# Substitutions in a minibinder against an Xcc1710-like domain

The target is an Xcc1710-like domain-containing protein from Betaproteobacteria.

Target sequence: MKLQEHQAASLHTITAYGDNWIAVNNQSTEGSLLVMPEGMLQAWRPKQWQDISAEDFQPMIEAKPDLVILGTGAQQRFLHPRLASQIATRGIGLECMATPAACRTYNILMAEGRKVLAALLPMHA

Starting binder sequence: MRFESPEEQEEFERFAVREARRRYLAQGKSPEEFRELLAINPYAALLILGGRSSEHYYRLWLALRQ

Predicted complex (target, then binder):
Amino acid sequence: MKLQEHQAASLHTITAYGDNWIAVNNQSTEGSLLVMPEGMLQAWRPKQWQDISAEDFQPMIEAKPDLVILGTGAQQRFLHPRLASQIATRGIGLECMATPAACRTYNILMAEGRKVLAALLPMHA
Amino acid sequence: MRFESPEEQEEFERFAVREARRRYLAQGKSPEEFRELLAINPYAALLILGGRSSEHYYRLWLALRQ
């Protein structure tokens, strides 16, 4: 019986990232990614920072995380207040940081049992 | 959060890090852990160790500048 270890082994851990890809549990996905520790693991529509629009937050709103970590690519960037309000008005937290830090932050929060969602642009986004 | 210049962003970051460090150390925890995470990214340190969102510190910073 592996009940205790089974849950830990099934979590979506970000294991690597590169110029146009992000890996979860050693399986890479080209482009941008949405991931939660359990459940959500899917492509995210924006390919670059400037492509992000209000519609891109709808999957996060539907998933109802406590917190979104937005990986902004290689550079630290901040969402325009109009875009940030898409999730702030729903009581969902938002933190923007460069993708390397976002990946690390997501993994730390996941290990703490937080209901976190990572929305990640890859490094060349 | 919006900044009119890189200098303004740096001013905010210094304020926020100072407040988060004070809060973290008041819990009796190791200053080494704060320094290590800060070296990776100040916003990660604010969130994980400071225990508050960057927006919380930003709004406090704006209020104190008035």

All structures and binding outcomes here are computer predictions, not measurements.

## Step 1: S54->Y

The binder substitution S54->Y is strongly disfavored by the calculation. In the starting design, S54 sits in helix 4 and hydrogen bonds to target E95, both through the backbone and through the side chain. With tyrosine, the binder cannot be placed reliably on the target. Tyrosine keeps a hydroxyl, but carries it at the far end of a ring, probably too far out to reproduce serine's close grip. The starting design remains the current lead.

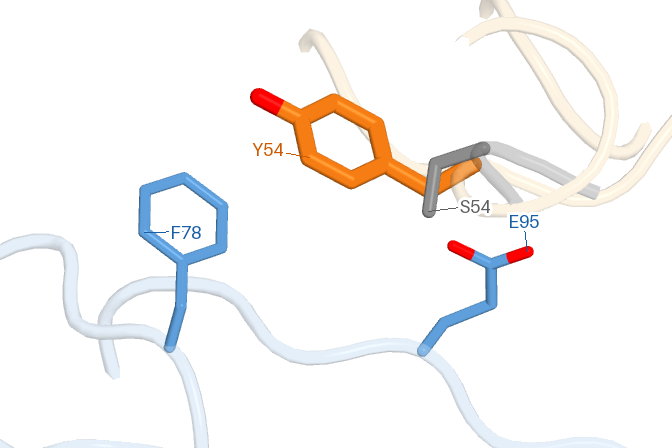
S54->Y laid onto the earlier design's pose near target F78 and E95, with the old side chain gray, the new one orange and target residues blue. Throughout, dashed lines are the polar contacts of just the one model drawn; some don't hold up in repeat predictions, and the text doesn't count them.

## Step 2: Q9->H and N41->H

The calculation disfavors Q9->H together with N41->H. In the current lead, Q9 of helix 1 rests against target F78, and the loop residue N41 against target A101. The variant has no dependable binding geometry. Rigid imidazole rings may fit less easily than the amides they replace, though either substitution could be responsible.

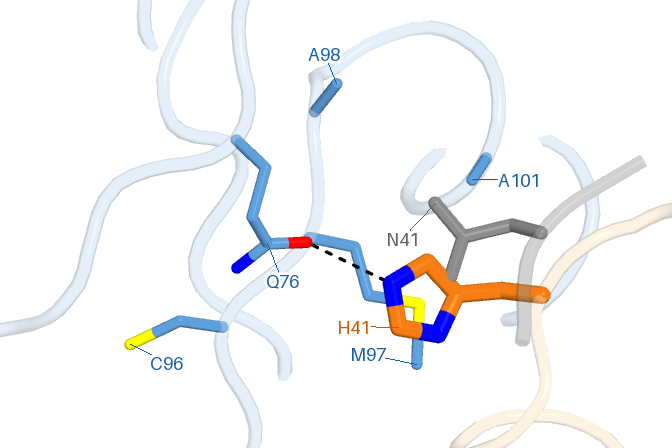
N41->H beside target Q76, C96, M97, A98 and A101.

## Step 3: Q9->Y and S53->K

Pairing Q9->Y with S53->K is heavily disfavored. Binder Q9 lies against target F78, while S53, in the loop before helix 4, only grazes target E95. One might expect aromatic stacking from the tyrosine and a salt bridge from the lysine, but the predicted placement is too uncertain to support either. Complementary chemistry also needs suitable geometry.

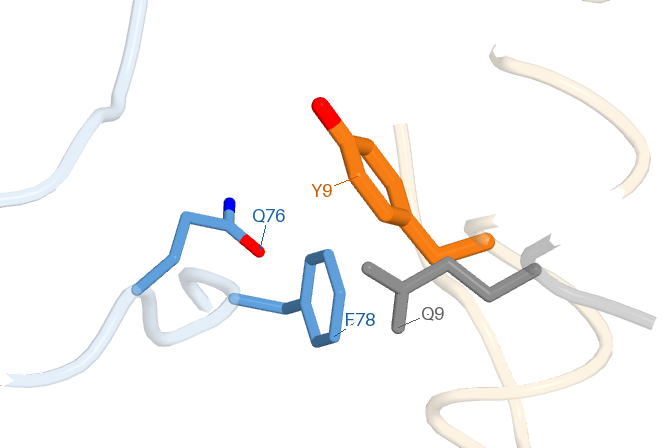
Q9->Y near target Q76 and F78.

## Step 4: R2->K and S54->D

R2->K with S54->D is disfavored by a wide margin. Binder R2, in the N-terminal loop, contacts target P81, and S54 hydrogen bonds to target E95; after the change, no trustworthy pose emerges. Lysine preserves the positive charge, whereas aspartate would bring one carboxylate up against another. Repulsion from E95 is a plausible cause, although the pair does not isolate it.

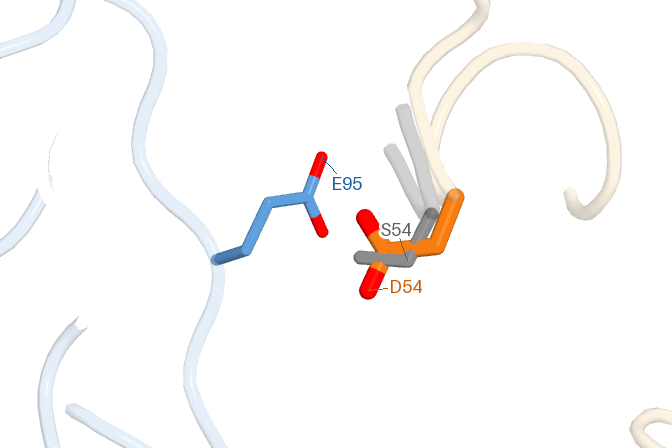
S54->D next to target E95.

## Step 5: N41->L

On its own, N41->L is disfavored. Binder N41 touches target A101, so a hydrophobic replacement might seem suitable, yet the leucine variant cannot be positioned with confidence. This loop site may have little room for a bulkier side chain, or may need a backbone conformation that asparagine adopts more readily.

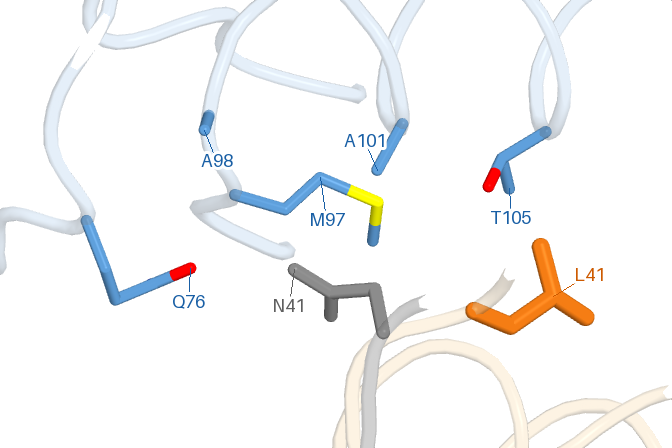
N41->L laid onto the earlier design's pose, with target Q76, M97, A98, A101 and T105.

## Step 6: S53->T and L60->E

The calculation favors S53->T combined with L60->E. Where binder S53 only brushes target E95, T53 lightly touches target L67, L94 and E95. Binder Y43 also gains a contact with E95. Position 60, in helix 4, has no persistent target contact as either leucine or glutamate.

Threonine keeps the hydroxyl and adds a methyl group, which may suit the two leucines on the target's strands. Glutamate could instead help the binder's own helix or surface, so the credit cannot be divided. Both substitutions are carried forward in the current lead.

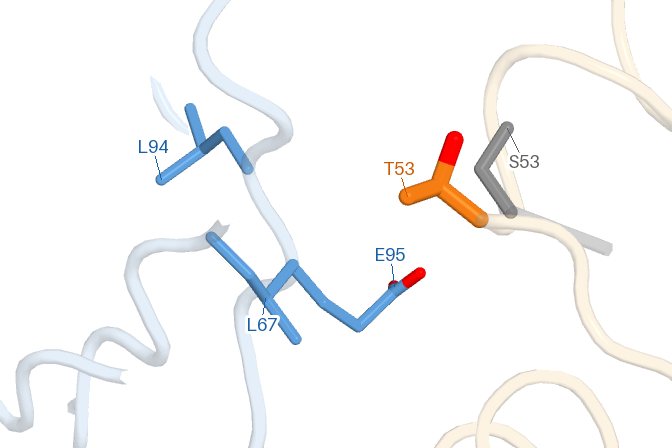
S53->T with target L67, L94 and E95.

## Step 7: A44->V

A44->V is strongly disfavored relative to the new lead. Binder A44, in helix 3, sits against target M97, and with valine the complex has no reliable arrangement. The likely lesson is that a methyl group already fills this space. Valine adds bulk close to the backbone and is also less comfortable in a helix.

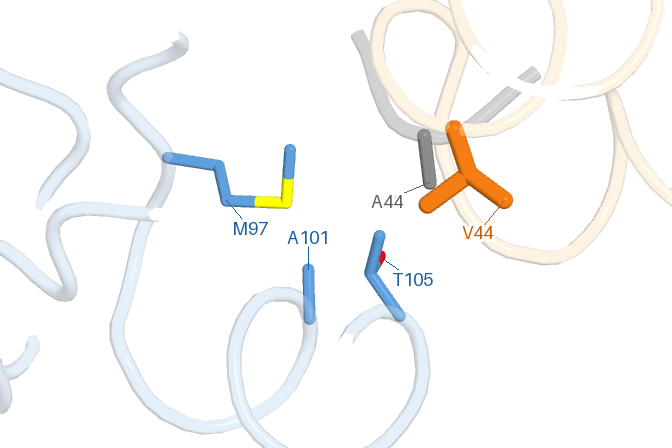
A44->V near target M97, A101 and T105.

## Step 8: Q9->Y

Made alone, Q9->Y is sharply disfavored by the calculation. The contact between binder Q9 and target F78 gives way to an uncertain pose. Tyrosine is thus enough to cause a large predicted loss in this background, perhaps because its ring crowds the site. That suggests it also contributes in step 3, without showing that S53->K is harmless.

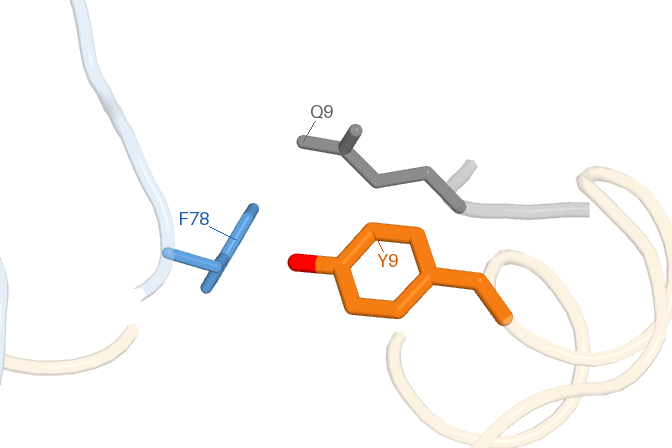
Q9->Y beside target F78.

## Step 9: I40->V and N41->M

The combination of I40->V and N41->M is disfavored. Binder I40, in helix 2, lies against target A101 and R104, whereas the shorter valine hardly reaches R104. At binder position 41, methionine contacts R104 in place of asparagine's contact with A101.

The whole binder shifts. Its K29 gains a salt bridge with target E112, its P42 meets target A101, and its A45 meets target M97, but its M1, F3 and Q9 all leave target F78. New contacts, even a salt bridge, need not add up to better predicted binding.

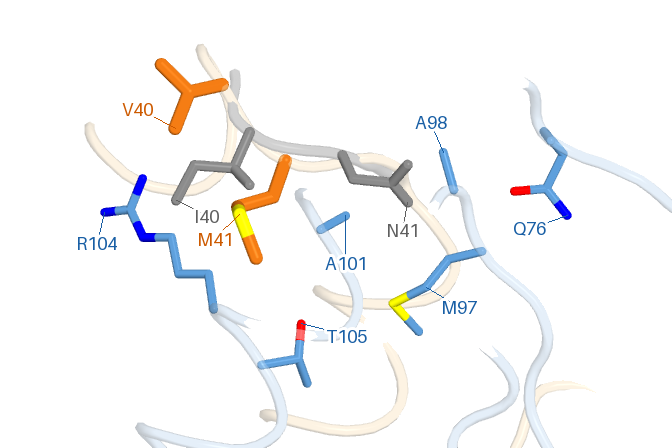
I40->V and N41->M with target Q76, M97, A98, A101, R104 and T105.

## Step 10: E10->R and N41->G

E10->R with N41->G is favored by the calculation. Binder position 10, in helix 1, makes no lasting target contact before or after. Glycine gives up the contact of N41 with target A101, while nearby binder Y43 gains one with target M97.

Glycine may let the loop turn more easily and settle helix 3 against the target. This would fit the losses seen in variants with histidine, leucine or methionine at position 41, but the charge reversal at position 10 may contribute too. Both substitutions join the current lead.

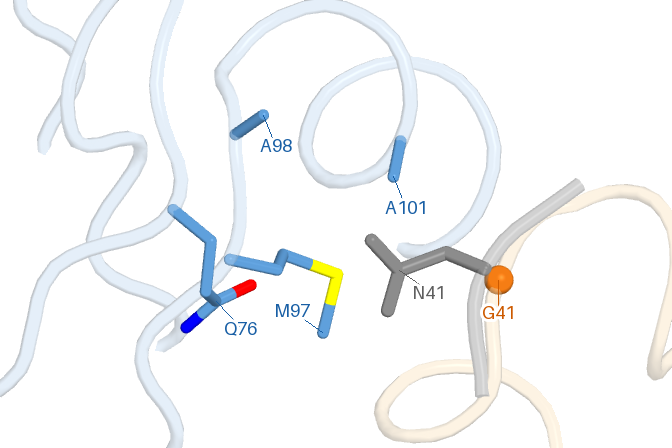
N41->G near target Q76, M97, A98 and A101.

## Step 11: S54->Y

In this updated background, the calculation again strongly disfavors S54->Y. Binder S54 still hydrogen bonds to target E95, and tyrosine again leaves the docking unresolved. The substitutions accepted so far, including the neighboring T53, apparently do nothing to accommodate a ring here.

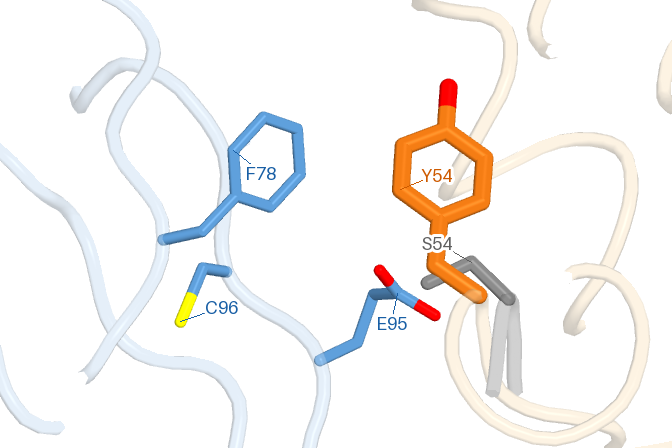
S54->Y laid onto the earlier design's pose, with target F78, E95 and C96.

## Step 12: F3->M and I40->Q

F3->M plus I40->Q is heavily disfavored. In the binder's N-terminal loop, F3 contacts target F78, but methionine finds no steady partner. Binder Q40 keeps isoleucine's contact with target A101 and loses the one with R104. Elsewhere, binder Q9 leaves target F78, and binder Y43 leaves target Q76 and M97. Removing an aromatic contact and making a hydrophobic position polar could each loosen the interface.

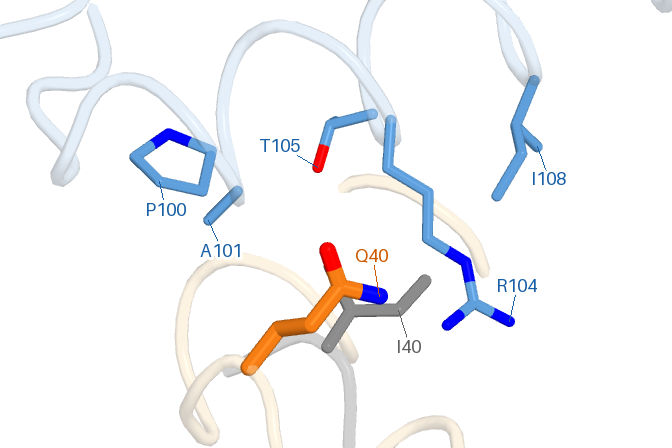
I40->Q among target P100, A101, R104, T105 and I108.

## Step 13: M1->W and R2->H

The calculation disfavors M1->W with R2->H by a large margin. At the binder's N-terminus, tryptophan contacts target F78 just as methionine does. Binder R2, which in the current lead rests against target H80, becomes a histidine with no stable contact, and binder Y43 loses target M97. These modest contact changes do not readily explain so large a drop.

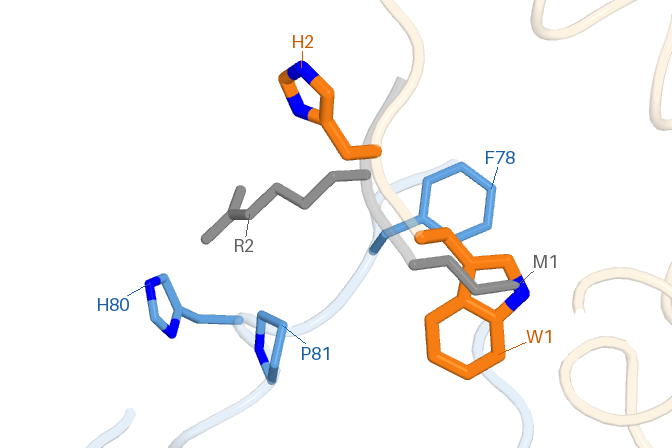
M1->W and R2->H near target F78, H80 and P81.

## Step 14: R2->T and L47->R

Together, R2->T and L47->R are disfavored. Binder position 2 trades its contact with target H80 for a glancing one with P81. Binder L47, in helix 3, nestles against target L67, I69 and E95. Arginine keeps L67 and E95 and forms a salt bridge with the latter, but loses I69 and brings its positive charge near target R114. Binder Y43 also loses its contact with E95. Repulsion and poorer hydrophobic packing may outweigh the salt bridge, although R2->T could share the blame.

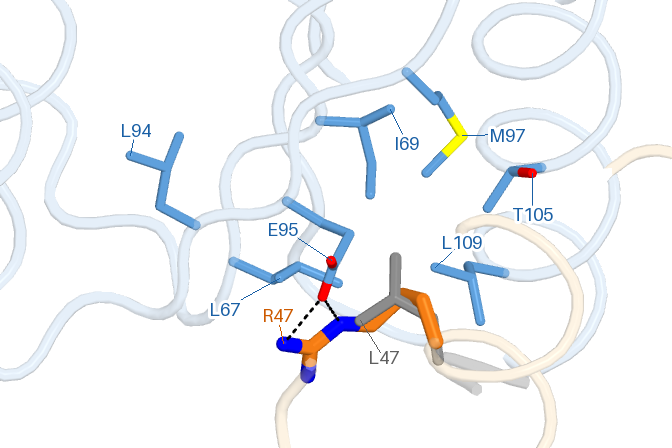
L47->R with target L67, I69, L94, E95, M97, T105 and L109.

## Step 15: I40->Y and Y43->N

I40->Y with Y43->N is strongly disfavored. In the current lead, I40 contacts target A101 and R104, while Y43 of helix 3 spreads across target Q76, F78, E95 and M97. The variant yields no credible placement. Asparagine probably cannot cover the surface that the ring covers, and tyrosine may be too large at position 40, but the two effects are not separated.

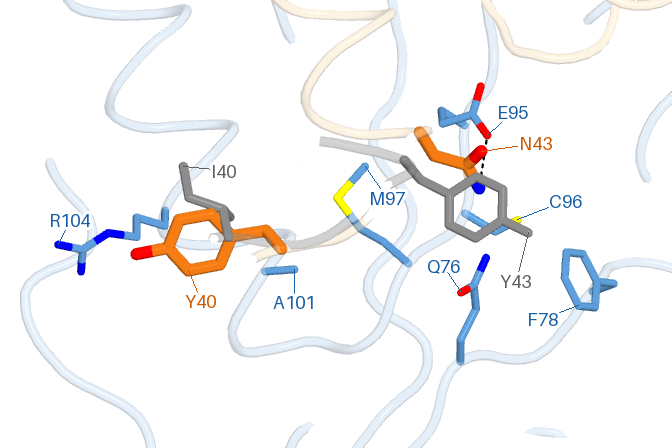
I40->Y and Y43->N with target Q76, F78, E95, M97, A101 and R104.

## Step 16: Y43->F and S54->Y

The calculation heavily disfavors Y43->F paired with S54->Y. Binder Y43 loses only its hydroxyl, but the pose becomes too uncertain to follow its contacts or the hydrogen bonds from position 54 to target E95. Since S54->Y alone causes a large loss in the same lead, this step says little about phenylalanine at position 43.

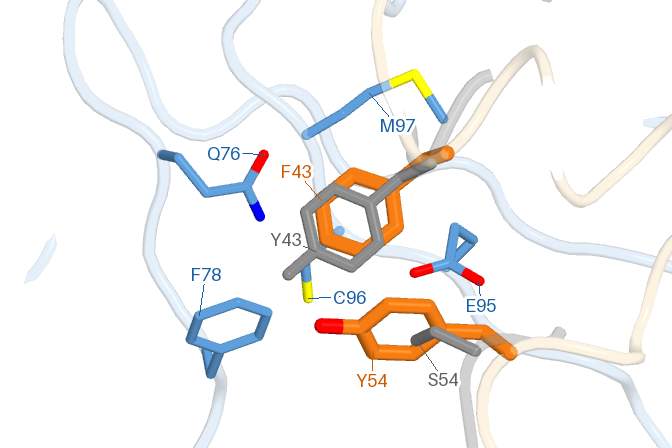
Y43->F and S54->Y laid onto the earlier design's pose, with target Q76, F78, E95, C96 and M97.

## Step 17: Q9->W and I40->M

Q9->W with I40->M is sharply disfavored. Binder Q9 contacts target F78, and I40 contacts target A101 and R104; the variant has no well-defined position on the target. A large ring at position 9 recalls step 8, making tryptophan a reasonable suspect. Methionine remains hydrophobic, though its flexibility could carry a separate cost.

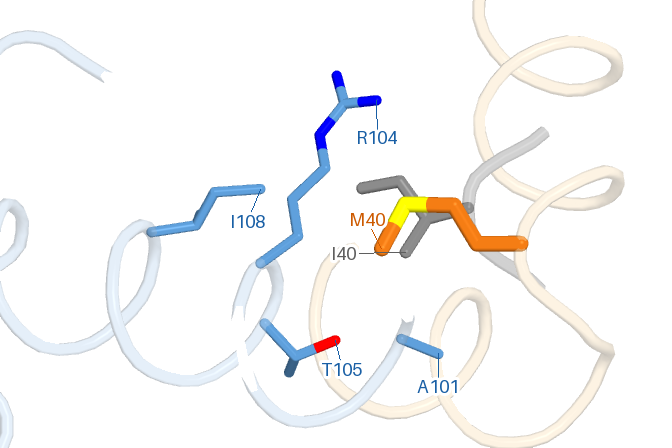
I40->M beside target A101, R104, T105 and I108.

## Step 18: Y24->A

Y24->A is strongly favored by the calculation. Neither tyrosine nor alanine at this site in binder helix 1 makes sustained contact with the target. The differences appear elsewhere: binder A44 regains contact with target M97, binder Q9 leaves target F78, and binder Y43 leaves target Q76 and E95.

The contacts alone do not explain the gain. Alanine forms helices readily, and removing a bulky ring may let the binder's helices settle differently, so an indirect effect through the fold is plausible. This variant becomes the current lead.

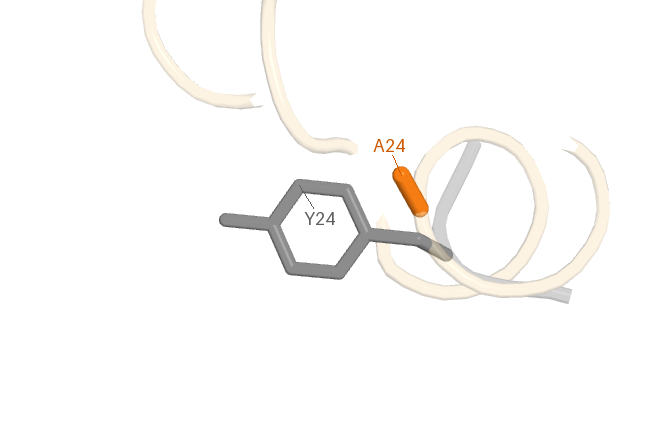
Y24->A with the old binder laid onto the new pose and no target residue close enough to be drawn.

## Step 19: T53->W and S54->Y

T53->W with S54->Y is disfavored by a wide margin. In the current lead, T53 fits against target G93 and L94, and S54 hydrogen bonds to target E95. With both replaced, the binder cannot be docked reliably. Two large rings probably keep this segment from approaching the target strand, although the tyrosine alone may account for the loss.

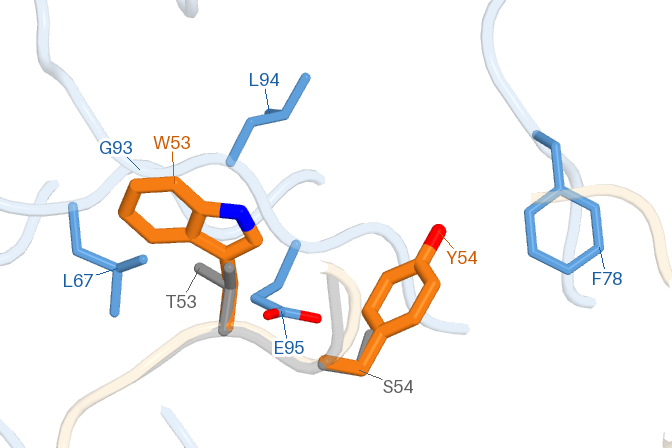
T53->W and S54->Y near target L67, F78, G93, L94 and E95.

## What the target wants from a binder

The best design in the series carries E10->R, Y24->A, N41->G, S53->T and L60->E. The calculation strongly favors it over the start and predicts its interface with confidence.

Final binder sequence: MRFESPEEQREFERFAVREARRRALAQGKSPEEFRELLAIGPYAALLILGGRTSEHYYREWLALRQ

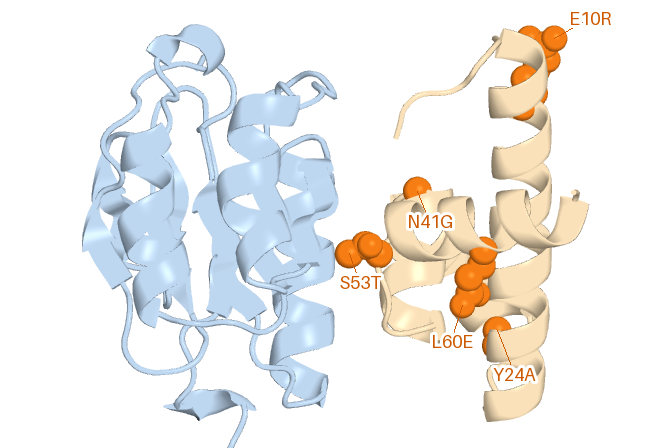
The whole final complex, with the target pale blue, the binder pale orange and side chains that differ from the start as orange spheres.

The predictions favor a hydrophobic binder face laid across the target's helix and strands. Binder I40 meets target A101 and R104, binder A44 meets target M97, binder L47 meets target L67, E95 and L109, and binder I48 meets target T105 and I108. Position 44 appears to need a very small side chain. Branched aliphatic residues seem to suit positions 40 and 47, although their replacements occur only in pairs, and I48 is never varied.

Beside this face, the predictions favor small residues that can approach the target closely. Binder G51 makes a backbone hydrogen bond to target R114, binder T53 lies against target G93 and L94, and binder S54 hydrogen bonds to target E95. Away from direct contact, they favor alanine at position 24 and, less certainly, glycine at 41.

The clearest things to avoid in the binder are tyrosine at 9 or 54, valine at 44 and leucine at 41, each disfavored alone. Paired substitutions also caution against a negative charge at 54 or a positive charge at 47. Overall, the predictions favor keeping the compact hydrophobic face and the serine hydrogen bonds to target E95 over adding large side chains to reach for new contacts.